Designing a minibinder against Globin-3

The surface we are looking at belongs to Globin-3 from Paramphistomum epiclitum. It is built mostly from helices, with short stretches of loop, and it mixes charged and polar side chains with nonpolar ones. Our binder is a helical miniprotein of 94 residues.

Here is the target: TLTKHEQDILLKELGPHVDTPAHIVETGLGAYHALFTAHPQYIIHFSRLEGHTIENVMQSEGIKHYARTLTEAIVHMLKEISNDAEVKKIAAQYGKDHTSRKVTKDEFMSGEPIFTKYFQNLVKDAEGKAAVEKFLKHVFPMMAAEI

And here is the starting binder: SLREAALAHLRRKLRELQLGRSPPGYFAADSEAGERYFREMEELEREMEEYREAARRRLSPEEFAEFEEEVREHWRLFWTSPSPEEFFEELEAQ

Co-folded model of the target and the binder:
Amino acid sequence: TLTKHEQDILLKELGPHVDTPAHIVETGLGAYHALFTAHPQYIIHFSRLEGHTIENVMQSEGIKHYARTLTEAIVHMLKEISNDAEVKKIAAQYGKDHTSRKVTKDEFMSGEPIFTKYFQNLVKDAEGKAAVEKFLKHVFPMMAAEI
Amino acid sequence: SLREAALAHLRRKLRELQLGRSPPGYFAADSEAGERYFREMEELEREMEEYREAARRRLSPEEFAEFEEEVREHWRLFWTSPSPEEFFEELEAQ
Repeated sequence: TLTKHEQDILLKELGPHVDTPAHIVETGLGAYHALFTAHPQYIIHFSRLEGHTIENVMQSEGIKHYARTLTEAIVHMLKEISNDAEVKKIAAQYGKDHTSRKVTKDEFMSGEPIFTKYFQNLVKDAEGKAAVEKFLKHVFPMMAAEI
Repeated sequence: SLREAALAHLRRKLRELQLGRSPPGYFAADSEAGERYFREMEELEREMEEYREAARRRLSPEEFAEFEEEVREHWRLFWTSPSPEEFFEELEAQ
């Protein structure tokens, strides 16, 4: 798992991107935009996005809900990263919330490199960019285990 | 003052929200706890926007900029503090 130093770097560098409710949503919107740009077919897995396409999904009310939820889950797991048992519980619950979306484990895991790249672009320090990858490669399998 | 009232309200609500983030998964779309949490968060956002609008009208540009930075710092602490204990400690220092 991450060191305290790596956690501190990420919390500090992600701070400006999560320092208001609006920024929380914007950060998650960026992540989902990257995901749907790479895999527009995944939109069908999100019930709140019914009837939307890649051309209009980012203006929907439904995507804002998922964006907020994603960003909060990410920050929550990062805050608890030194407590592996707690991180596993958070990740497992988040993964279980995906069972009703008919997403496969492989589809879920295909998002990891896309989210890794997106969050790496939010972080300037090379050490921080490496920590983003380490973090997401640590938690994604935990979430996928419940799918 | 308007500034003091707004920040006191924000601190009170953020403490409540921080306490309500347990158990794990409370932020999931379909959980009752998650729905309450998001509803309370949206209500707080609306309330703080009202304070922001009032502050823009009543404070000098410099005072308004300071107010906005203070509000941002409170949210930053809420989202990025490693633990509830550190969050409450930092919030008290405000």

Every structure and effect described here comes from a computed prediction of the interface, not from measurement. We compare each design with the reference, meaning the best design so far, and mutations are always in the binder. The first reference is the starting binder, which has no reliable placement on the target.

Design 1. We begin with Gly25→Ser and Phe27→Thr in the loop after helix 1, and Arg72→Asn and Trp75→Arg in helix 3. None of the old residues has contacts we can trust. In silico, the design performs about like the reference. It still finds no definite position, so we leave these mutations behind.

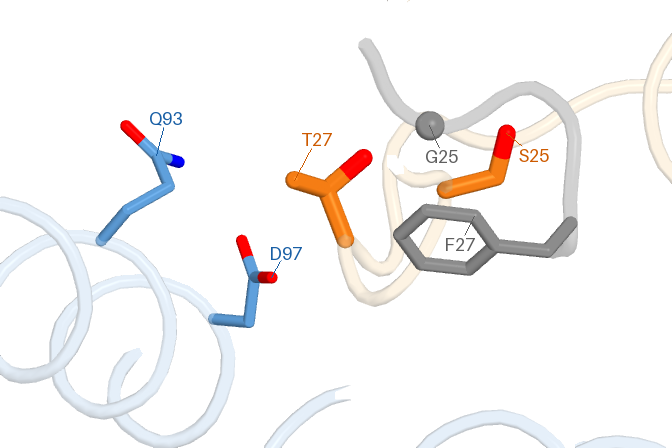
Phe27→Thr and Gly25→Ser near target Gln93 and Asp97, with the old binder overlaid on the new pose, old side chains in gray, new ones in orange and target residues in blue. Only one of the repeated predictions is pictured each time, with dashes for its possible hydrogen bonds; the description keeps to bonds found in a majority of the models.

Design 2. Next come Pro24→Gly in the same loop, Phe38→Asp in helix 2 and Leu91→Ile in helix 4, again with no known partners. The set is predicted to be harmless, but no help either. Placement remains uncertain, and the reference stays.

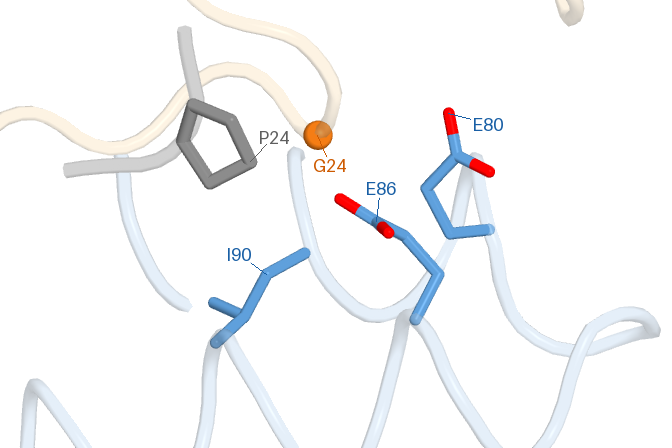
Pro24→Gly near target Glu80, Glu86 and Ile90, with the old binder overlaid on the new pose.

Design 3. Now take Arg76→Gln and Trp79→Val in helix 3, with Pro82→Glu in the following loop, all at positions without assigned contacts. This design underperforms in silico. With neither version reliably docked, the contacts cannot tell us why.

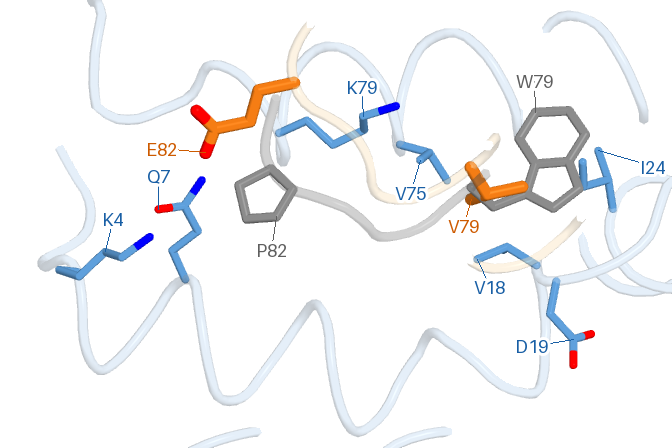
Trp79→Val and Pro82→Glu with target Lys4, Gln7, Val18, Ile24 and Lys79.

Design 4. Still working from the undocked start, we have Phe38→Gln and Arg58→Glu in helix 2, plus Trp79→Tyr. The design outperforms the reference in silico and replaces it. Now we can see an interface. Binder Gln38 lies against target His65 and Arg68 and hydrogen-bonds to target Arg68 and Thr69. Binder Tyr79 nestles among target Thr20, Pro21, Ile24 and Glu72, while binder Glu58 makes no lasting contact. An amide plausibly suits the first, polar patch and a single ring the second, though we cannot divide the credit.

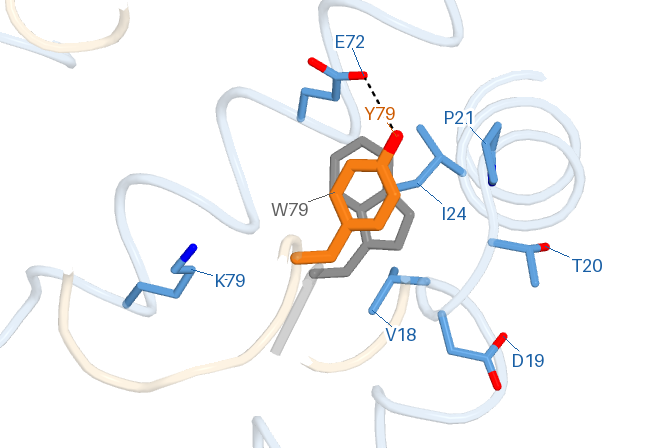
Trp79→Tyr with target Thr20, Pro21, Ile24 and Glu72.

Design 5. The mutations are Pro24→Asp, Phe27→Tyr and Tyr79→Phe. The proline rests on target Gln93, the phenylalanine on target Glu72, Ala73 and His76, and the tyrosine in the patch we just met. Together they are predicted to be harmless, and the reference is unchanged. Binder Phe79 keeps the same neighbors, suggesting that the hydroxyl is dispensable. Binder Tyr27 only grazes target Thr69, but binder Tyr26 takes over some of the packing and the backbone of binder Asp24 bonds to target His76, which may compensate.

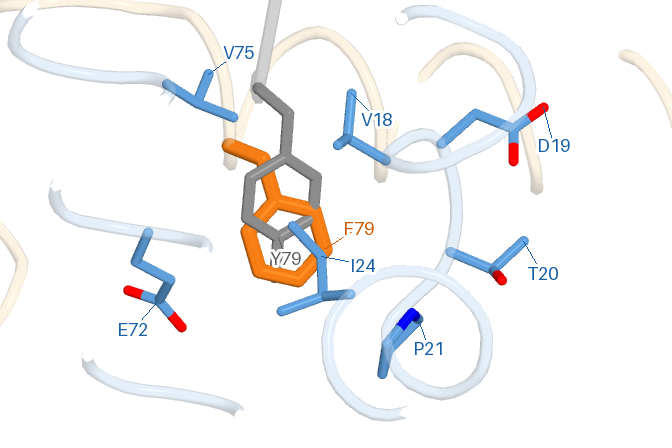
Tyr79→Phe with target Thr20, Pro21, Ile24 and Glu72.

Design 6. Here we have Arg21→Ala, Gln38→His, Glu50→Arg and Glu69→Ala. The arginine, in helix 1, brushes target His76, the glutamine bonds to target Arg68 and Thr69, and neither glutamate has a steady partner. The prediction is that this set is harmful. Binder His38 bonds to target Arg68 and Glu72, the binder shifts, and its Phe27 leaves target Glu72 and Ala73. Perhaps the rigid imidazole cannot reproduce an amide's bonding geometry.

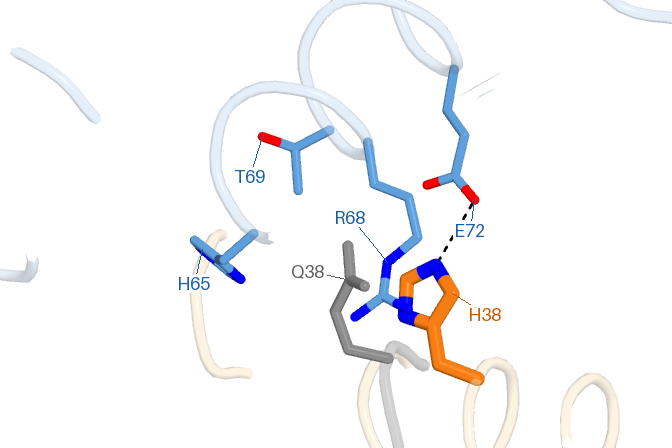
Gln38→His with target His65, Arg68, Thr69 and Glu72.

Design 7. Consider Pro24→Arg, Phe27→Tyr and Tyr79→Trp, where the old residues meet target Gln93, the patch around target Ala73 and the patch around target Ile24, respectively. The design underperforms badly in silico and no longer docks reliably. Since tyrosine at binder position 27 is tolerated in design 5, suspicion falls on the bulky indole or the new arginine.

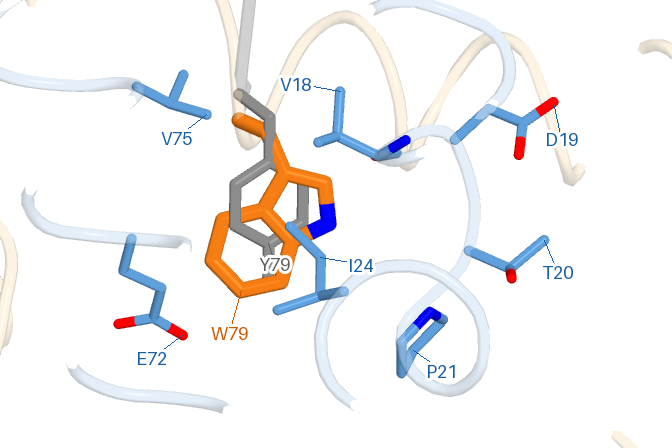
Tyr79→Trp with target Thr20, Pro21, Ile24 and Val75.

Design 8. This one combines Gln18→Trp, Arg72→Ser and Tyr79→Ile. The glutamine has no regular partner, the arginine skims target Asp19 and Thr20, and the tyrosine covers target Thr20, Pro21, Ile24 and Glu72. These mutations are predicted to be very harmful, and no dependable pose remains. Isoleucine branches close to the backbone and may fit the tyrosine's site poorly, although the other mutations could contribute.

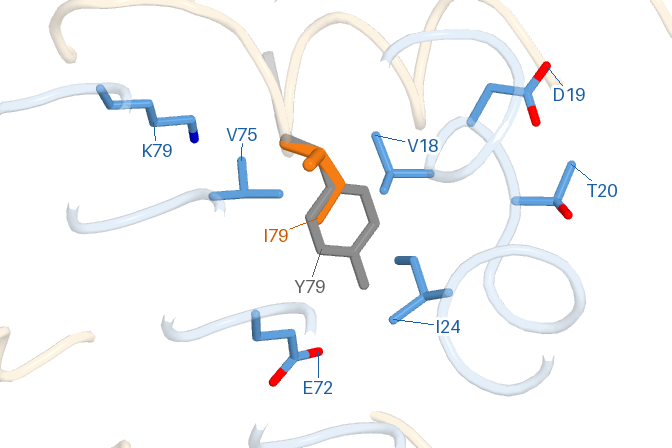
Tyr79→Ile with target Val18, Thr20, Ile24 and Glu72.

Design 9. We turn to Thr80→Leu at the end of helix 3, Pro82→Arg just beyond it, and Glu92→Asp in helix 4. The threonine and proline only just reach target Lys79, the threonine also brushing target Val18, and the glutamate has no stable contact. In silico this design outperforms the reference by a wide margin, so we carry it forward. Binder Leu80 lies over target Gly15 and Asp19. Binder Arg82 forms a salt bridge with target Asp8 and leans on target Leu11, despite the positive target Lys4 nearby. Binder Asp92 stays uninvolved, so the likely gain is that two longer side chains extend the interface onto the target's first helix.

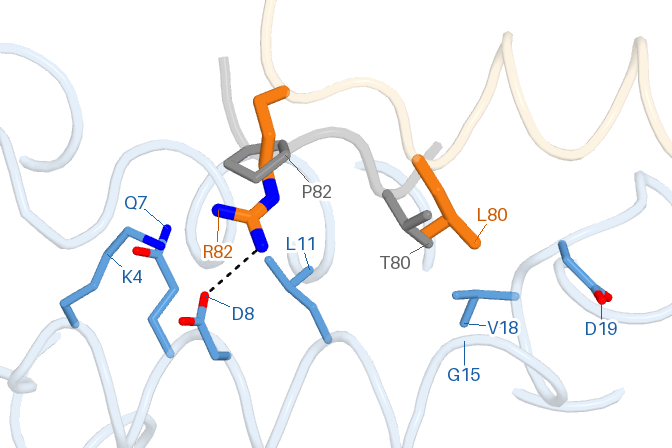
Pro82→Arg and Thr80→Leu with target Lys4, Asp8, Leu11, Gly15 and Asp19.

Design 10. Now come Ser22→Glu, Glu35→Asp and Pro84→Ile. Only the old glutamate, in helix 2, engages the target, through packing and a salt bridge with target Arg48. The computed result is a tie, and we keep the reference. Binder Asp35 retains the salt bridge without the packing, so charge may matter more here than length.

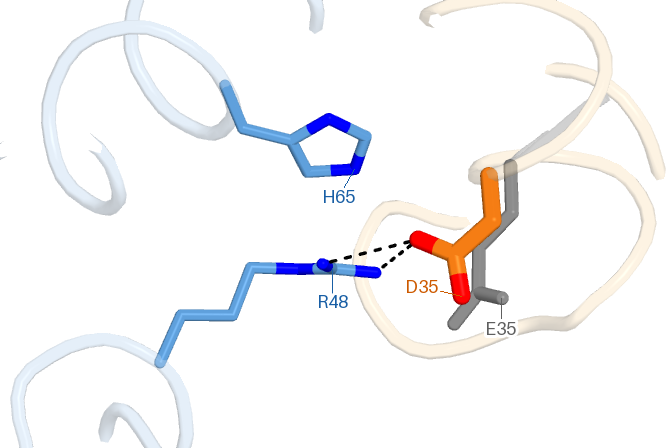
Glu35→Asp with target Arg48 and His65.

Design 11. Take Asp30→Trp in the loop, with Trp75→Ile and Phe78→Glu in helix 3. The aspartate pairs with target Arg48, the tryptophan sits on target Pro21, and the phenylalanine grazes target Lys79. The design underperforms severely in silico, and its placement becomes uncertain. Losing a salt bridge and an aromatic contact together is a plausible cause.

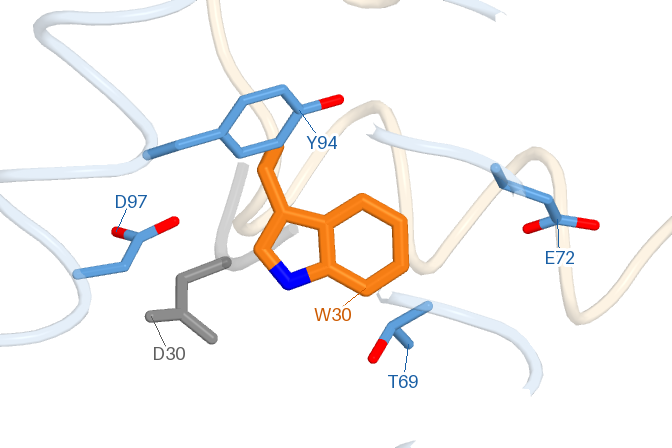
Asp30→Trp near target Thr69, Glu72, Tyr94 and Asp97, with the old binder overlaid on the new pose.

Design 12. The mutations are Gly25→Gln, Gln38→Asn, Arg72→His and Tyr79→Leu. The glycine and arginine make only glancing contacts, whereas the glutamine bonds to target Arg68 and Thr69 and the tyrosine fills the patch by target Ile24. The combination is predicted to be harmless, without displacing the reference. Binder Asn38 bonds to target His65, Arg68 and Thr69, and binder Leu79 covers target Asp19, Thr20 and Ile24. Binder Gln25 and His72 add hydrogen bonds to target His76 and Asp19, respectively. In this company, a shorter amide and a nonaromatic side chain seem adequate.

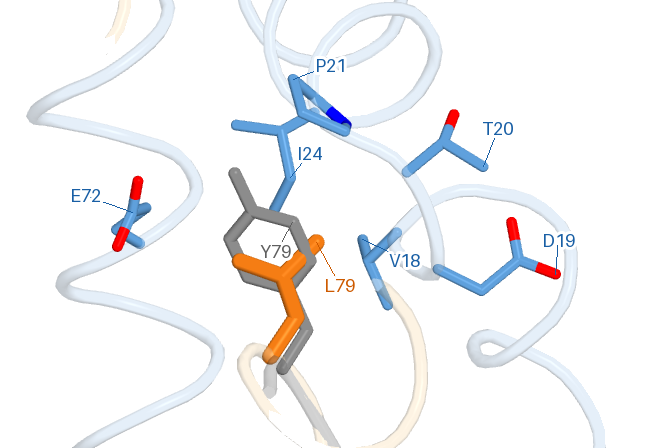
Tyr79→Leu with target Asp19, Thr20, Pro21 and Ile24.

Design 13. Here Met41→Trp joins Tyr79→Ala, Leu80→Tyr and Arg82→Lys. The methionine, in helix 2, rests against target Arg68, and the other three reach along the target from its Asp8 to its Ile24. The predicted harm is large, and the binder has no settled position. Alanine probably leaves the tyrosine's site empty, while the two new rings may crowd their neighbors.

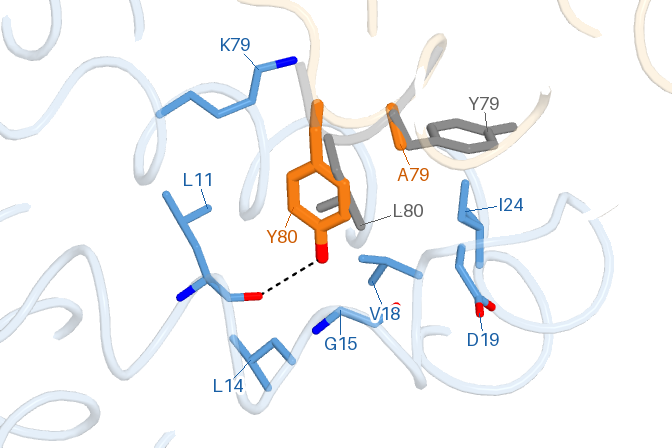
Tyr79→Ala and Leu80→Tyr with target Leu11, Gly15, Asp19 and Ile24.

Design 14. Next are Leu17→Arg, Gly25→Asn, Trp75→Phe and Arg82→Pro. The leucine has no steady partner, the glycine skims target Gln93, the tryptophan covers target Pro21, and the arginine holds target Asp8 and Leu11. In silico, the design greatly underperforms. Binder Phe75 still covers target Pro21, and binder Asn25 bonds to target Gln93, but binder Pro82 reaches neither of the arginine's partners. That loss is the most visible explanation, though it is not isolated.

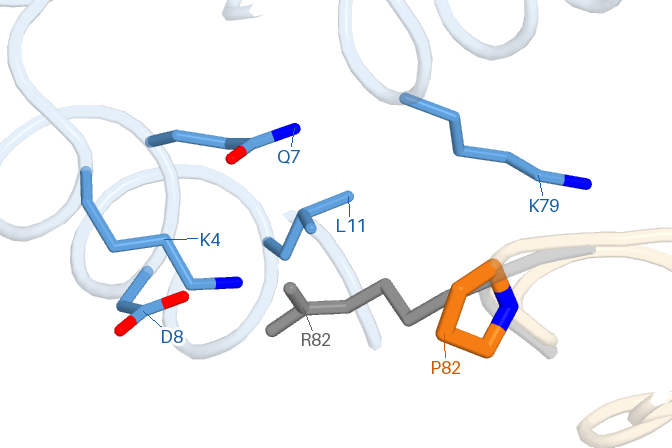
Arg82→Pro with target Lys4, Asp8, Leu11 and Lys79.

Design 15. We return to the loop for Phe27→Lys, Ala28→Asn and Asp30→Arg, alongside Glu42→Gln in helix 2. The phenylalanine contacts target Glu72, Ala73, His76 and Ile90, the alanine target Asp97, and the aspartate target Arg48, while the glutamate brushes target Arg68. This set is predicted to be strongly harmful. Binder Lys27 bonds to target His76 and Tyr94 but gives up target Ala73 and Ile90, and binder Arg30 loses the salt bridge. The other two keep similar contacts. Probably a charge replaces the ring poorly, and a positive side chain is unwelcome near target Arg48.

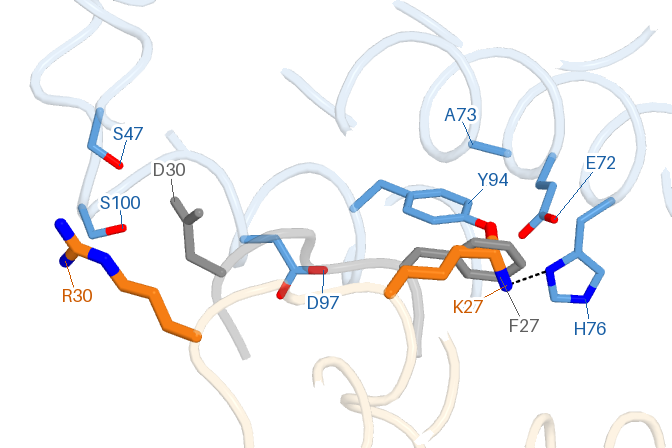
Phe27→Lys and Asp30→Arg with target Ser47, Ala73, His76, Tyr94 and Ser100.

Design 16. Consider Gly25→Thr, Gln38→His and Trp75→Ser, whose old residues respectively graze target Gln93, bond to target Arg68 and Thr69, and cover target Pro21. The design underperforms by a long way in silico. Binder His38 again trades target Thr69 for Glu72, which binder Thr25 also touches. Binder Ser75 bonds to the backbone of target Asp19 but no longer covers the proline. Both the redirected bonding and the lost ring may count against it.

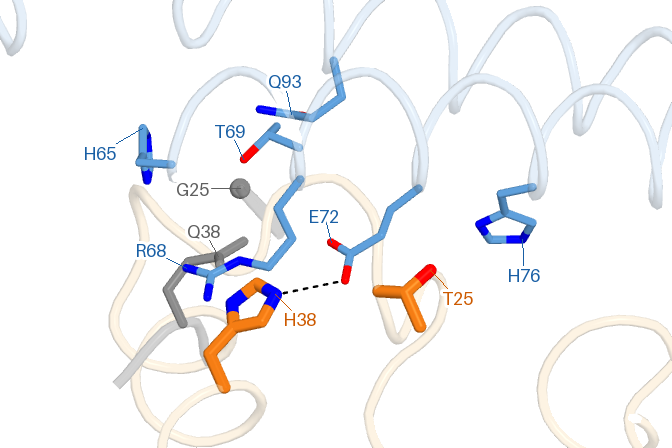
Gln38→His and Gly25→Thr with target His65, Arg68, Thr69, Glu72 and Gln93.

Design 17. Now we have Ser22→Glu and Pro23→Glu, where helix 1 meets the loop, and Glu69→Ala and Leu77→Ile in helix 3. None of the old residues touches the target consistently. The mutations are predicted to be helpful, and this becomes the reference. The new residues make no steady contacts either. Elsewhere, binder Met41 gains target Pro21, and binder Tyr79 exchanges packing for a hydrogen bond with target Glu72, while binder Arg21 loses its salt bridge to that residue. The effect may be indirect, as the contacts do not clearly explain it.

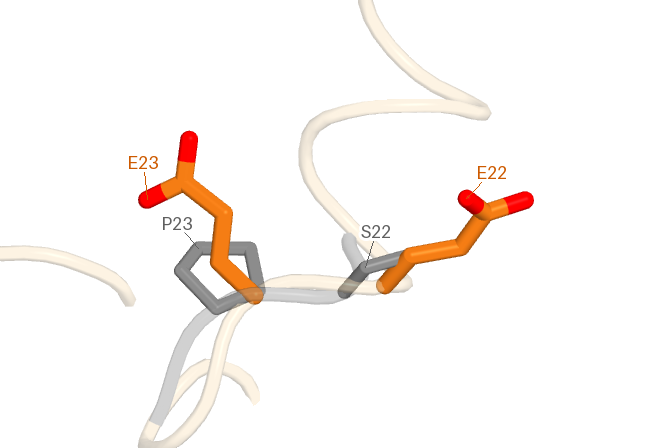
Ser22→Glu and Pro23→Glu, with no target residue near enough to be drawn.

Design 18. This design carries Gly25→Leu, Phe27→Leu, Asp30→Met and Tyr79→Leu. The glycine skims target Gln93, and the phenylalanine lies among target Ala73, His76, Ile90 and Gln93. The aspartate pairs with target Arg48, and the tyrosine bonds to target Glu72 from its usual patch. We see it underperform sharply in silico. Binder Leu25 adds little, binder Leu27 reaches only target Glu72 and Ala73, and binder Met30 touches target Arg48 without a charge to offer. Binder Leu79 loses the bond to target Glu72 but keeps its packing. Because that leucine is tolerated in design 12, the loop mutations are the likelier cause.

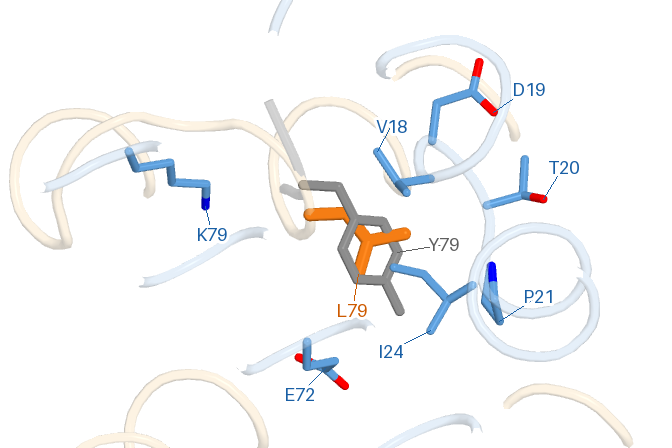
Tyr79→Leu with target Asp19, Thr20, Pro21, Ile24 and Glu72.

Design 19. The mutations are Phe27→Tyr, Tyr79→Trp, Leu80→Thr and Arg82→Pro. The two old rings occupy the patches just described, the leucine covers target Gly15, and the arginine holds target Asp8 and Leu11. Together the changes are predicted to be very harmful. Both new rings remain well packed, although binder Trp79 lacks the bond to target Glu72. Binder Thr80 and Pro82 make only faint contacts, so releasing the target's first helix probably explains much of the loss.

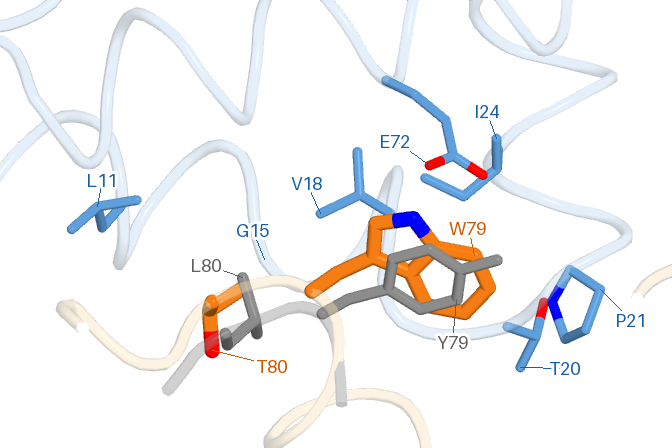
Tyr79→Trp and Leu80→Thr with target Leu11, Gly15, Val18, Pro21 and Ile24.

The best binder overall is design 17, which also inherits the mutations of designs 4 and 9. It far outperforms the start in silico, and its interface is predicted with confidence.

Here is its sequence: SLREAALAHLRRKLRELQLGREEPGYFAADSEAGERYQREMEELEREMEEYREAARRELSPEEFAEFEAEVREHWRIFYLSRSPEEFFEELDAQ

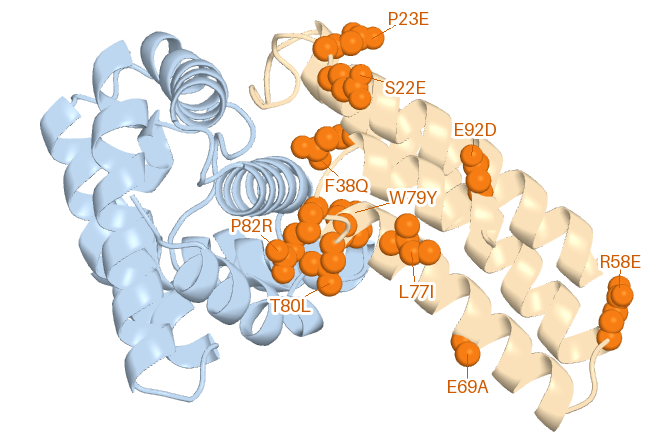
The whole final complex, with the target in pale blue, the binder in pale orange and the side chains that differ from the start as orange spheres.

So what does this target want? The mutations come in groups, so the preferences at single positions are inferences. Around the end of binder helix 3, the predictions favor Trp75 over target Pro21, binder Tyr79 beside target Ile24, binder Leu80 over target Gly15, and binder Arg82 paired with target Asp8. Phenylalanine, and in one setting leucine, can stand in for the tyrosine.

In the middle of the interface, they favor an amide at binder position 38, bonding to target His65, Arg68 and Thr69. They also favor an aromatic ring at binder position 27, against target Ala73, His76 and Ile90, and acidic side chains at binder positions 30 and 35, facing target Arg48.

As for what to avoid in the binder, the predictions argue against histidine at 38 and against tryptophan, alanine, valine or isoleucine at 79. They also disfavor designs that shrink Trp75, remove the negative charge at 30, or give up the arginine at 82.